# Side-chain replacements in an antibody Fv against ComFB

The target was competence protein ComFB: MLNISNYYERLVIDQLWRLAEQADEPFSQAFQEDVACLALNKLPPCYVRNTIDKGINVNEQQYQEMAGAVDIAVEQAIQQVLRRPREHRND

The starting Fv, with its heavy (HC) and light (LC) chains each numbered sequentially, was: VH: QLQLQESGPGLVKPSETLTLTCTVSGGPILNRDAHWVWIRQPPGKGLEWIGHIRQHGITTYNPSLKSRVTVSVDTSKNQFSLKLNSVAATDTALYYCARVFQRSRYDLTVIWGQGTLVTVSS VL: QSALTQPASVSGSPGQSITISCTGTSSDVGRLSSASWYQQHPGKAPELMIYKVSIRASGVSDRFSGSKSGNTASLTISGLQAEDEADYYCSSSTILIVFVFGGGTKLTVL

The two are predicted to dock like this:
């Protein structure tokens, strides 16, 4: 079993946590998974063996670019999920 | 302390483009927890949200105005701006800029500018 | 047309309690989850009074309280005072902080 992960998964999860802290109502598990999948599919692959080592080696400008890409992808994903009729979503 | 001030023309001719600028003082416009908002109020009528912009240039607009509206930020001048194309008499209103700030569920604040009246007339 | 329905006016005497309602339709305001209330005195910008249905903004008197039942939010002002005479707007927002405002209610203190 390979021990690899996509660094953007951590960034997307962190962004969802931040939005949930601001939200008036809790996000359902299904809503969060739908948004995360859509957002990750809009982001370039960034597979690493160690997400901590990747975070240490990213300079401030690179981090801001990645954070911006995540923010945009999550925003677009939320808009997509909110437009879908509930009976047609795969949750 | 944070203050917002609208500026721009008070009179605009029909079919022209309205451009307004909001100057932010007492704090940086670059703030991950802030939304920079435009709202208008036609004379004697209620409030209407126009749109907003937040960190990374992410914009959201009122669907009824979306085809004519652009909101942008100039971080070097600590300003954000509204551009409304093809104005008509129905765009006559008092225009406000505002900051909606929220870091957590219980610390929401809203700070408004003074408002600037824009009249669309020949 | 506003997605949030408020009475055009309400009135009360000093010392009384009054309530202003804000009702959404099932299609527009089904998300009164973040219902807010703004007070606007003539010639001035609106000020946030209540957010998240019942949380008072900083510096707002405890005479102002908010509640929600079903698809109707309510702002209650107890101990009515002359300076409470103003226009009051309810607002609803989504996760993306998209605002929908009610048409406003003029409060007159007799």
């Amino acid at each position: 079993m390979l021990n690899i992960s996509n660094y953007y998964e951590r960034l997307v999860i962190d962004q969802l946590w931040r939005l949930a802290e601001q939200a008036d109502e809790p996000f359902s598990q299904a809503f969060q998974e739908d948004v995360a999948c859509l957002a990750l599919n809009k982001l370039p692959p960034c597979y690493v063996r160690n997400t901590i080592d990747k975070g240490i080696n990213v300079n401030e400008q690179q981090y801001q670019e990645m954070a911006g890409a995540v923010d945009i992808a999550v925003e677009q994903a939320i808009q997509q999920v909110l437009r879908r009729p509930r009976e047609h979503r795969n949750d | 302390q944070l203050q917002l001030q609208e500026s721009g023309p008070g009179l605009v001719k029909p079919s022209e483009t309205l451009t307004l600028t909001c100057t932010v003082s007492g704090g940086p416009i670059l703030n991950r927890d802030a939304h920079w908002v435009w709202i208008r109020q036609p004379p004697g009528k209620g409030l209407e949200w126009i749109g907003h912009i937040r960190q990374h240039g992410i914009t959201t607009y009122n669907p009824s105005l979306k085809s004519r509206v652009t909101v942008s930020v100039d971080t070097s001048k600590n300003q954000f701006s509204l551009k409304l194309n093809s104005v008509a008499a129905t765009d006559t209103a008092l225009y406000y800029c505002a900051r909606v700030f929220q870091r957590s569920r219980y610390d929401l604040t809203v700070i408004w500018g003074q408002g600037t009246l824009v009249t669309v007339s020949s | 047309q506003s997605a949030l329905t408020q009475p055009a006016s309400v009135s009360g005497s000093p010392g009384q309690s009054i309530t202003i309602s804000c009702t959404g339709t099932s299609s527009d305001v089904g998300r009164l989850s973040s219902a807010s209330w703004y007070q606007q005195h003539p010639g001035k910008a609106p000020e946030l009074m209540i957010y998240k249905v019942s949380i008072r903004a900083s510096g707002v008197s405890d005479r102002f309280s908010g509640s929600k039942s079903g698809n109707t939010a309510s702002l209650t002002i107890s101990g009515l005072q002359a300076e409470d005479e103003a226009d009051y707007y309810c607002s609803s927002s989504t996760i993306l902080i998209v605002f929908v405002f009610g048409g406003g209610t003029k409060l007159t203190v007799l």

All structures and binding outcomes here were computed, and none rests on an experimental measurement.

## Trial 1: HC S104N + HC R105H + LC S33T + LC L96Y

Computed binding went down relative to the starting Fv, which remained the working design. HC Arg105 had hydrogen-bonded to the target backbone at Ala20, Glu21 and Ala23, and LC Leu96 had rested against target Glu75, Ile78 and Gln79. Both serines had been peripheral. The variant could not be placed reliably, so histidine's shorter reach and tyrosine's bulk were only possible causes.

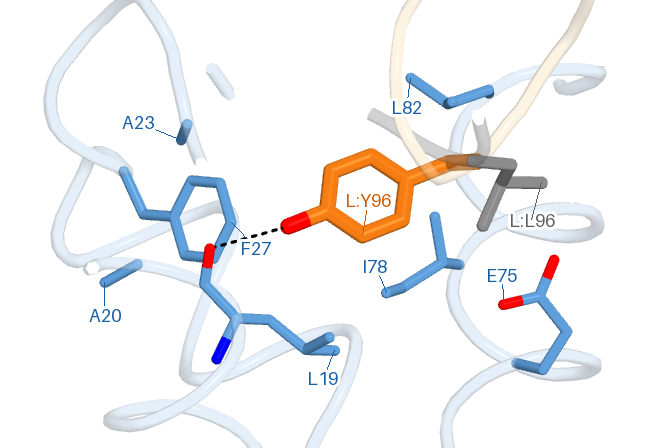
LC L96Y, with the old side chain in gray, the new one in orange and target residues, including Phe27, Glu75 and Ile78, in blue. The close-ups each come from a single predicted structure, whose polar contacts are dashed; only those that persist from model to model count as bonds in the text.

## Trial 2: LC S33R + LC S34N + LC L96H

These replacements lowered computed binding. The backbone of LC Ser34 had hydrogen-bonded to target Asp24, while LC Ser33 had skimmed the same loop. Polar histidine may have been a poor substitute for LC Leu96 beside target Ile78, but no dependable complex emerged to test this.

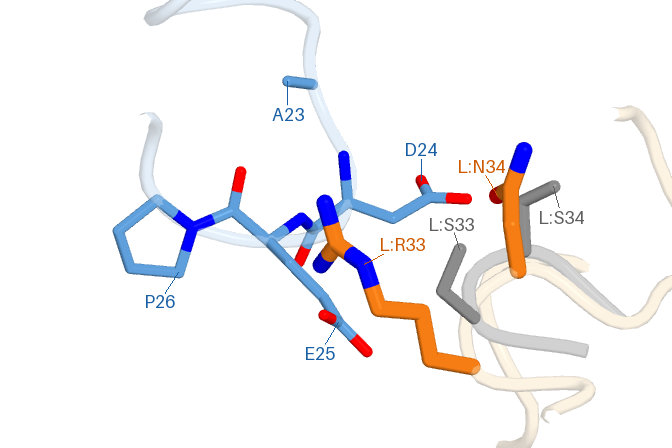
LC S33R + LC S34N, overlaid on the earlier pose beside target Ala23, Asp24, Glu25 and Pro26.

## Trial 3: HC A34S + HC H35Y + HC F101T + LC G30E

Computed binding fell, and the variant's position on the target was uncertain. None of the original residues had made a steady target contact, so the contacts did not explain the decline.

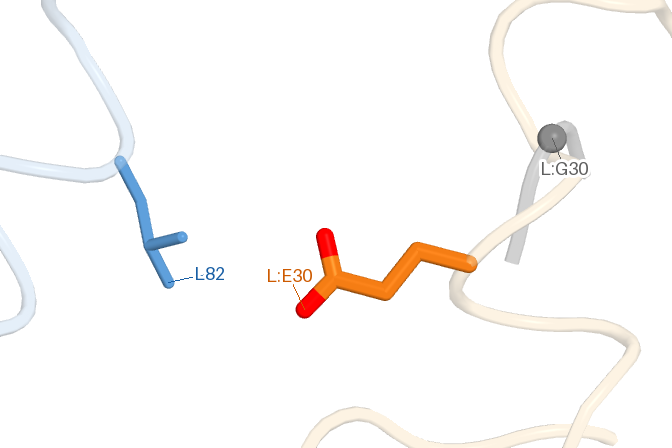
LC G30E, overlaid on the earlier pose near target Leu82.

## Trial 4: LC A35R

Computed binding went up, and this variant became the working design. Neither alanine nor arginine contacted the target steadily, but the pose shifted. HC Arg105 gained packing against target Asp24 and a hydrogen bond to its backbone, while LC Ser34 lost its bond to that residue. LC Leu32 took over from LC Ile95 against target Phe27. The benefit was probably indirect, with the larger side chain changing how the loops met the target.

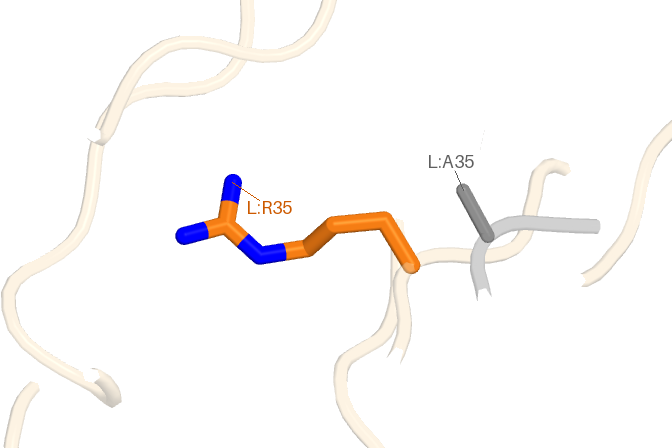
LC A35R, with no target residue close enough to be drawn.

## Trial 5: HC R54W + LC G30L + LC K52G + LC L96N

Computed binding dropped sharply. HC Arg54 had formed salt bridges with target Asp71 and Glu75, LC Lys52 had paired with target Asp24, and LC Leu96 had lain against target Ile78 and Gln79. No reliable pose was obtained. Removing positive charges opposite acidic residues, together with a hydrophobic side chain, was a plausible cause, although no replacement was isolated.

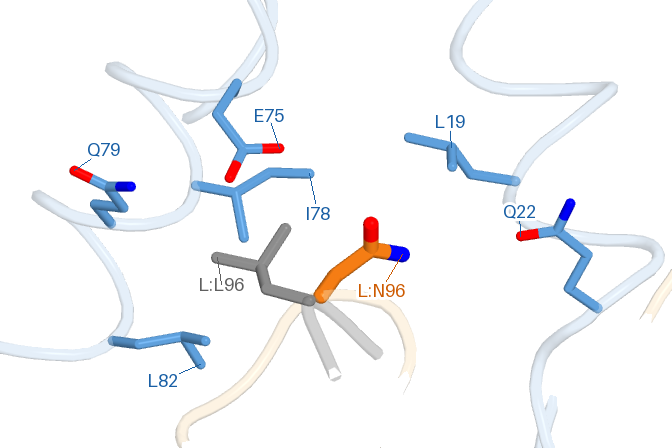
LC L96N, overlaid on the earlier pose near target Glu75, Ile78, Gln79 and Leu82.

## Trial 6: HC I58L

Computed binding was essentially unchanged, and the replacement was not kept. Isoleucine had contacted target Asp71, Ile72 and Glu75, whereas leucine retained only Ile72 in a shifted pose. HC Arg32 gained a hydrogen bond to target Gln15 and a salt bridge to target Asp71, and HC Arg105 paired with target Glu21. These gains may have offset the losses, which included hydrogen bonds to the target backbone at Glu21 and Gln22.

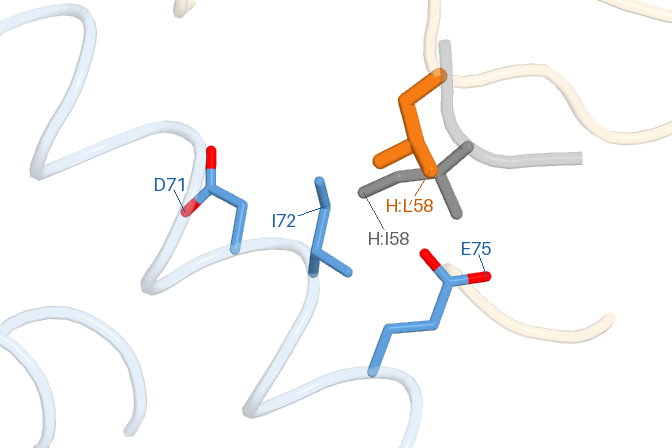
HC I58L beside target Asp71, Ile72 and Glu75.

## Trial 7: HC H35N

This replacement brought computed binding down. Neither side chain engaged the target steadily. Despite some new packing elsewhere, HC His56 lost contact with target Asp71, HC Ile58 with target Glu75, and HC Gln102 lost its hydrogen bond to the backbone of target Gln22. HC His35 may therefore have supported the contacting loops.

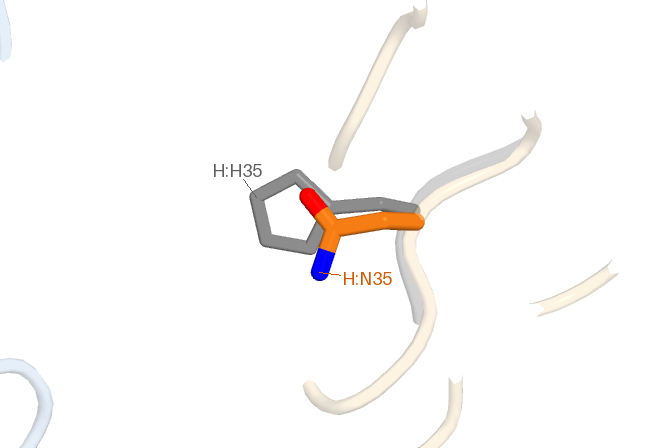
HC H35N, with the old binder overlaid on the new pose and no target residue near enough to draw.

## Trial 8: HC T60Y + LC G30E + LC F99W

Computed binding stayed about level, leaving the working design in place. HC Tyr60 hydrogen-bonded to target Glu75, which threonine had only grazed, while the new LC residues made no steady contact. As the pose shifted, HC Arg32 gained a salt bridge to target Asp71, but HC His56 and HC Ile58 lost their packing there. The new polar contacts thus brought no net advantage.

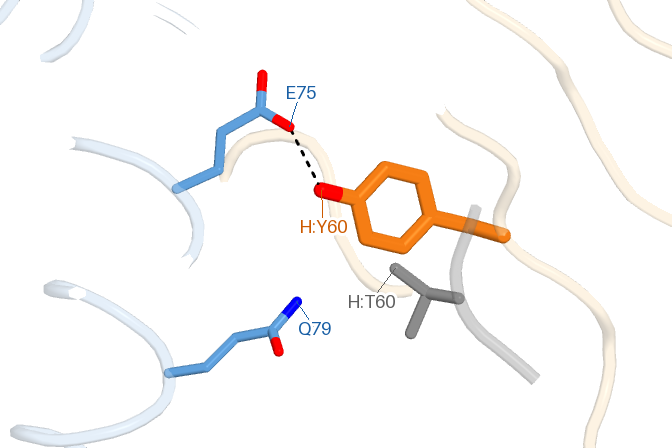
HC T60Y beside target Glu75 and Gln79.

## Trial 9: LC G30W + LC K52A + LC L96S

Computed binding went down. LC Ala52 could not keep lysine's salt bridge to target Asp24, and LC Trp30 found no steady partner. LC Ser96 still met target Ile78 and added a hydrogen bond to target Glu75, but lost leucine's contact with target Gln79. HC Gln102 and HC Arg105 also lost bonds to the target backbone. The serine's new bond apparently did not compensate for the combined losses.

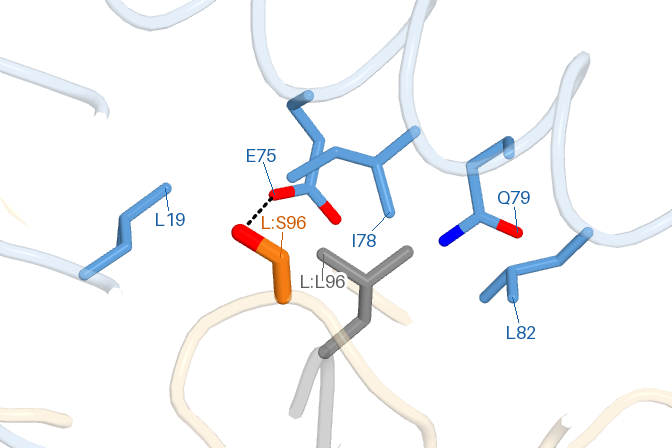
LC L96S among target Leu19, Glu75, Ile78, Gln79 and Leu82.

## Trial 10: LC A57P

Computed binding hardly moved, and proline was not adopted. Neither residue had a steady target contact. HC Arg32 lost its packing against target Arg18, and HC Arg105 its bond to the backbone of target Asp24, at no evident cost.

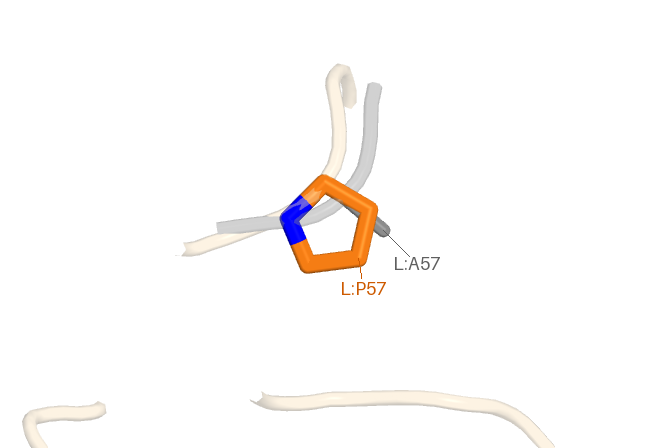
LC A57P, with no target residue within drawing range.

## Trial 11: HC R32D + HC Q55K + HC I58F + LC S27R

With this combination, computed binding declined. HC Arg32 had lain against the like-charged target Arg18, so aspartate might have seemed a better match, although the nearby surface also carried acidic target Asp71. HC Ile58 had fitted against target Asp71, Ile72 and Glu75, where phenylalanine may have been too bulky. The variant had no trustworthy pose, and the effects could not be separated.

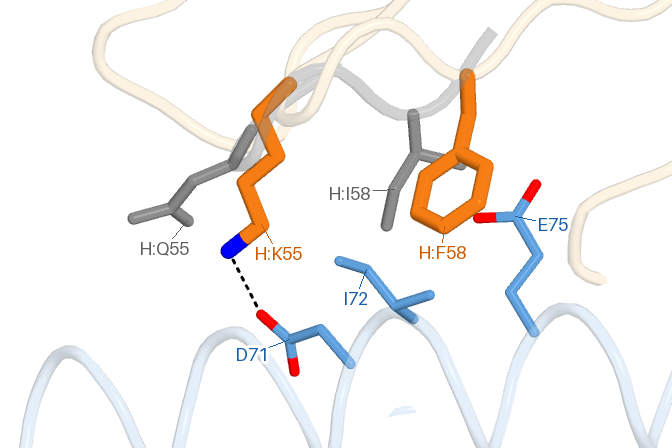
HC I58F + HC Q55K near target Asp71, Ile72 and Glu75.

## Trial 12: HC I58L + HC T60Q + HC T109K + LC K52I

Computed binding rose, and all four replacements entered the working design. HC Leu58 preserved isoleucine's contacts, and the longer HC Gln60 reached target Glu75 with a hydrogen bond. HC Lys109 made no steady contact. LC Ile52 exchanged the salt bridge to target Asp24 for packing against target Gln22, so a positive charge was not essential at this position.

In the shifted pose, HC Arg32 bonded to target Gln15 and Asp71, while HC Gln102 lost its hydrogen bonding with target Gln22. HC I58L alone had been neutral, suggesting that the gain required one or more of the other replacements.

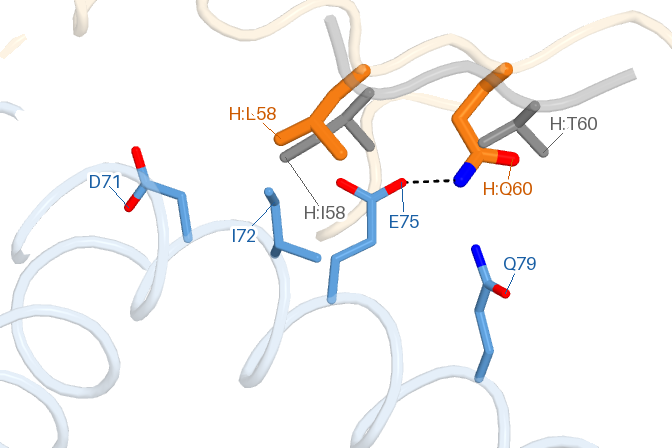
HC I58L + HC T60Q beside target Asp71, Ile72, Glu75 and Gln79.

## Trial 13: HC Q55S + LC S93K + LC I97G

These replacements raised computed binding and were carried forward. HC Ser55 only brushed target Asp71, and LC Lys93 lightly met target Gln22, as LC Ile97 had done before. Elsewhere, HC Arg32 gained packing against target Ala67 and LC Ile95 against target Leu19, while LC Asp28 left target Arg86. Better seating of neighboring residues may have mattered more than the faint direct contacts.

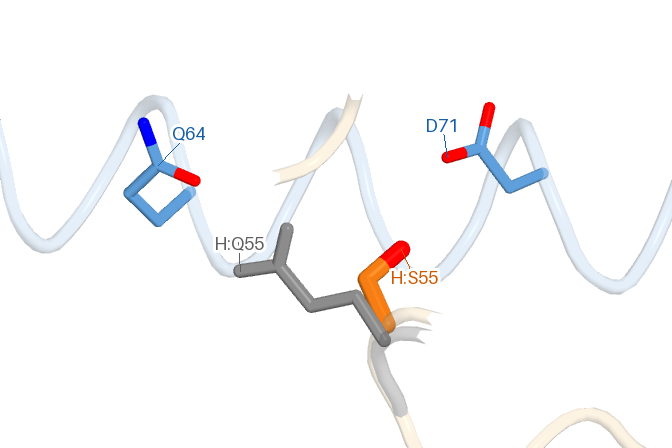
HC Q55S near target Gln64 and Asp71.

## Trial 14: HC R32N + HC S55I + LC R31Y + LC L96D

Computed binding fell steeply. The Fv adopted a different pose, in which HC Asn32 lacked arginine's hydrogen bonds to target Gln15 and Tyr63 and its salt bridge to target Asp71. LC Asp96 contacted target Gln79 and Leu82 but lost leucine's packing against target Glu75 and Ile78, perhaps partly through repulsion from the glutamate. New contacts from HC Ile55 to target Ile72, and between the backbones of LC Tyr31 and target Asp24, did not make up the difference.

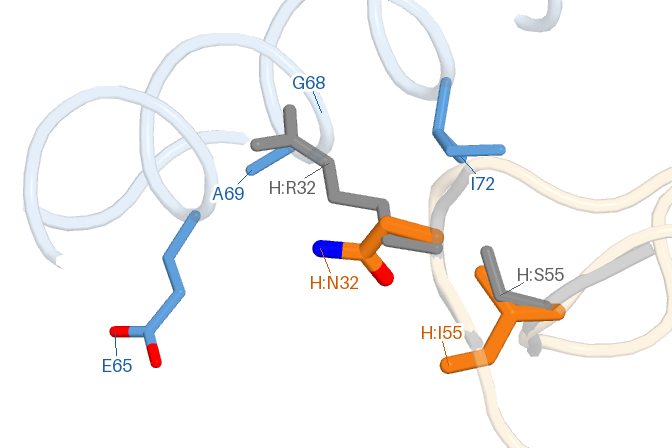
HC R32N + HC S55I near target Glu65, Gly68, Ala69 and Ile72, with the old binder overlaid on the new pose.

## Trial 15: HC V100I + HC L108I + LC A57P

Computed binding held roughly steady, and the set was not retained. None of these positions contacted the target consistently before or after. HC Gln60 lost its hydrogen bond to target Glu75, and HC Arg105 its bond to the backbone of target Glu21, suggesting that neither bond was decisive.

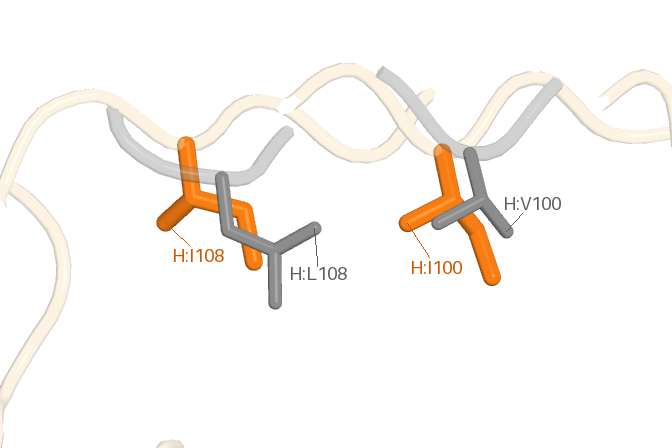
HC V100I + HC L108I, with no target residue close enough to appear.

## Trial 16: LC V53R

No appreciable change in computed binding followed, so valine stayed. Arginine kept the packing against target Asp24, added hydrogen bonds to it and formed a salt bridge with target Glu25. However, LC Lys68 lost its packing against target Asp24, and HC Leu58 and HC Gln60 lost their contacts with target Glu75. The local charge match was apparently canceled by these losses.

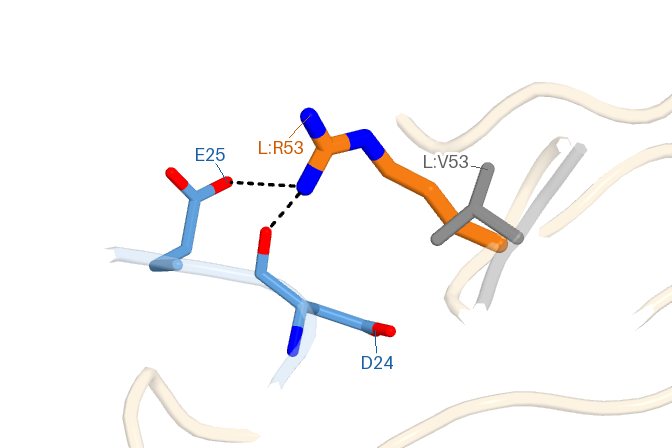
LC V53R beside target Asp24 and Glu25.

## Trial 17: LC F99Y

Computed binding remained about the same, and the working design was kept. Neither aromatic residue contacted the target steadily, so the added hydroxyl had no evident role at the interface.

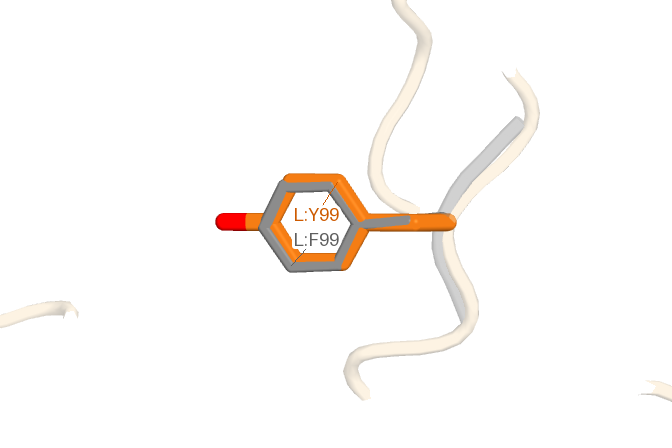
LC F99Y, with no target residue near enough to show.

## Trial 18: LC I55L

This replacement left computed binding much as it was and was not adopted. Neither isomer made a steady target contact, consistent with a conservative change outside the contact surface.

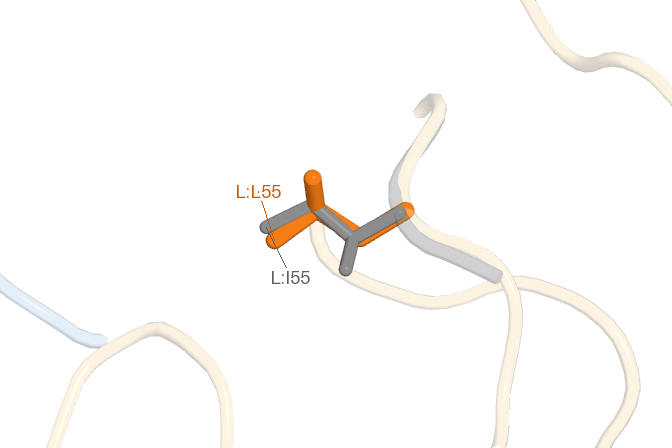
LC I55L, with no target residue close enough to be drawn.

## Final design

The best design came from trial 13 and combined HC Q55S + HC I58L + HC T60Q + HC T109K with LC A35R + LC K52I + LC S93K + LC I97G. Its computed binding was far above that of the starting Fv, and its interface was predicted with moderate confidence.

Its sequence was: VH: QLQLQESGPGLVKPSETLTLTCTVSGGPILNRDAHWVWIRQPPGKGLEWIGHIRSHGLTQYNPSLKSRVTVSVDTSKNQFSLKLNSVAATDTALYYCARVFQRSRYDLKVIWGQGTLVTVSS VL: QSALTQPASVSGSPGQSITISCTGTSSDVGRLSSRSWYQQHPGKAPELMIYIVSIRASGVSDRFSGSKSGNTASLTISGLQAEDEADYYCSSKTILGVFVFGGGTKLTVL

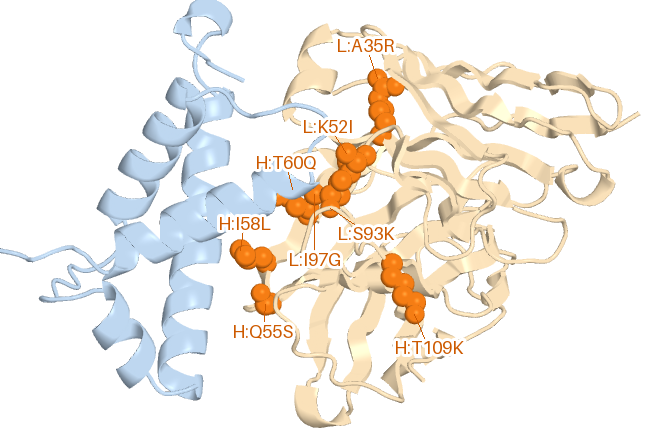
The final complex, with the target in pale blue, the binder in pale orange and side chains that differ from the start as orange spheres.

## What the predictions favored against ComFB

At the target helix bearing Asp71 and Glu75, the predictions favored long, positive side chains alongside aliphatic packing. HC Arg54 bridged both acids, and HC Arg32 reached target Asp71, Gln15 and Tyr63 despite lying near target Arg18, which paired with HC Asp33. Isoleucine or leucine suited HC position 58 against target Ile72.

The target's hydrophobic surface was matched by aliphatic residues. LC Leu32 and LC Ile95 covered target Phe27 and Phe31, LC Ile95 also met target Leu19 and Ile78, and LC Leu96 lay along target Glu75, Ile78 and Gln79.

The target stretch from Glu21 to Glu25 was held by hydrogen bonds involving backbone atoms, made by HC Arg105 and LC positions 33 to 35. HC Gln102, LC Ile52 and LC Val53 added packing, and framework LC Lys68 paired with target Asp24 and Glu25. Supporting positions also mattered: LC Arg35 was the only replacement to raise computed binding when tested alone, and histidine was preferred to asparagine at HC position 35.

The predictions argued against removing HC Arg32, HC Arg54 or HC Arg105, shrinking LC position 52 to glycine or alanine, or making LC Leu96 polar, charged or aromatic, although these changes were tested only in combinations. They also gave little reward for an added hydrogen bond or salt bridge when existing contacts were lost along with it.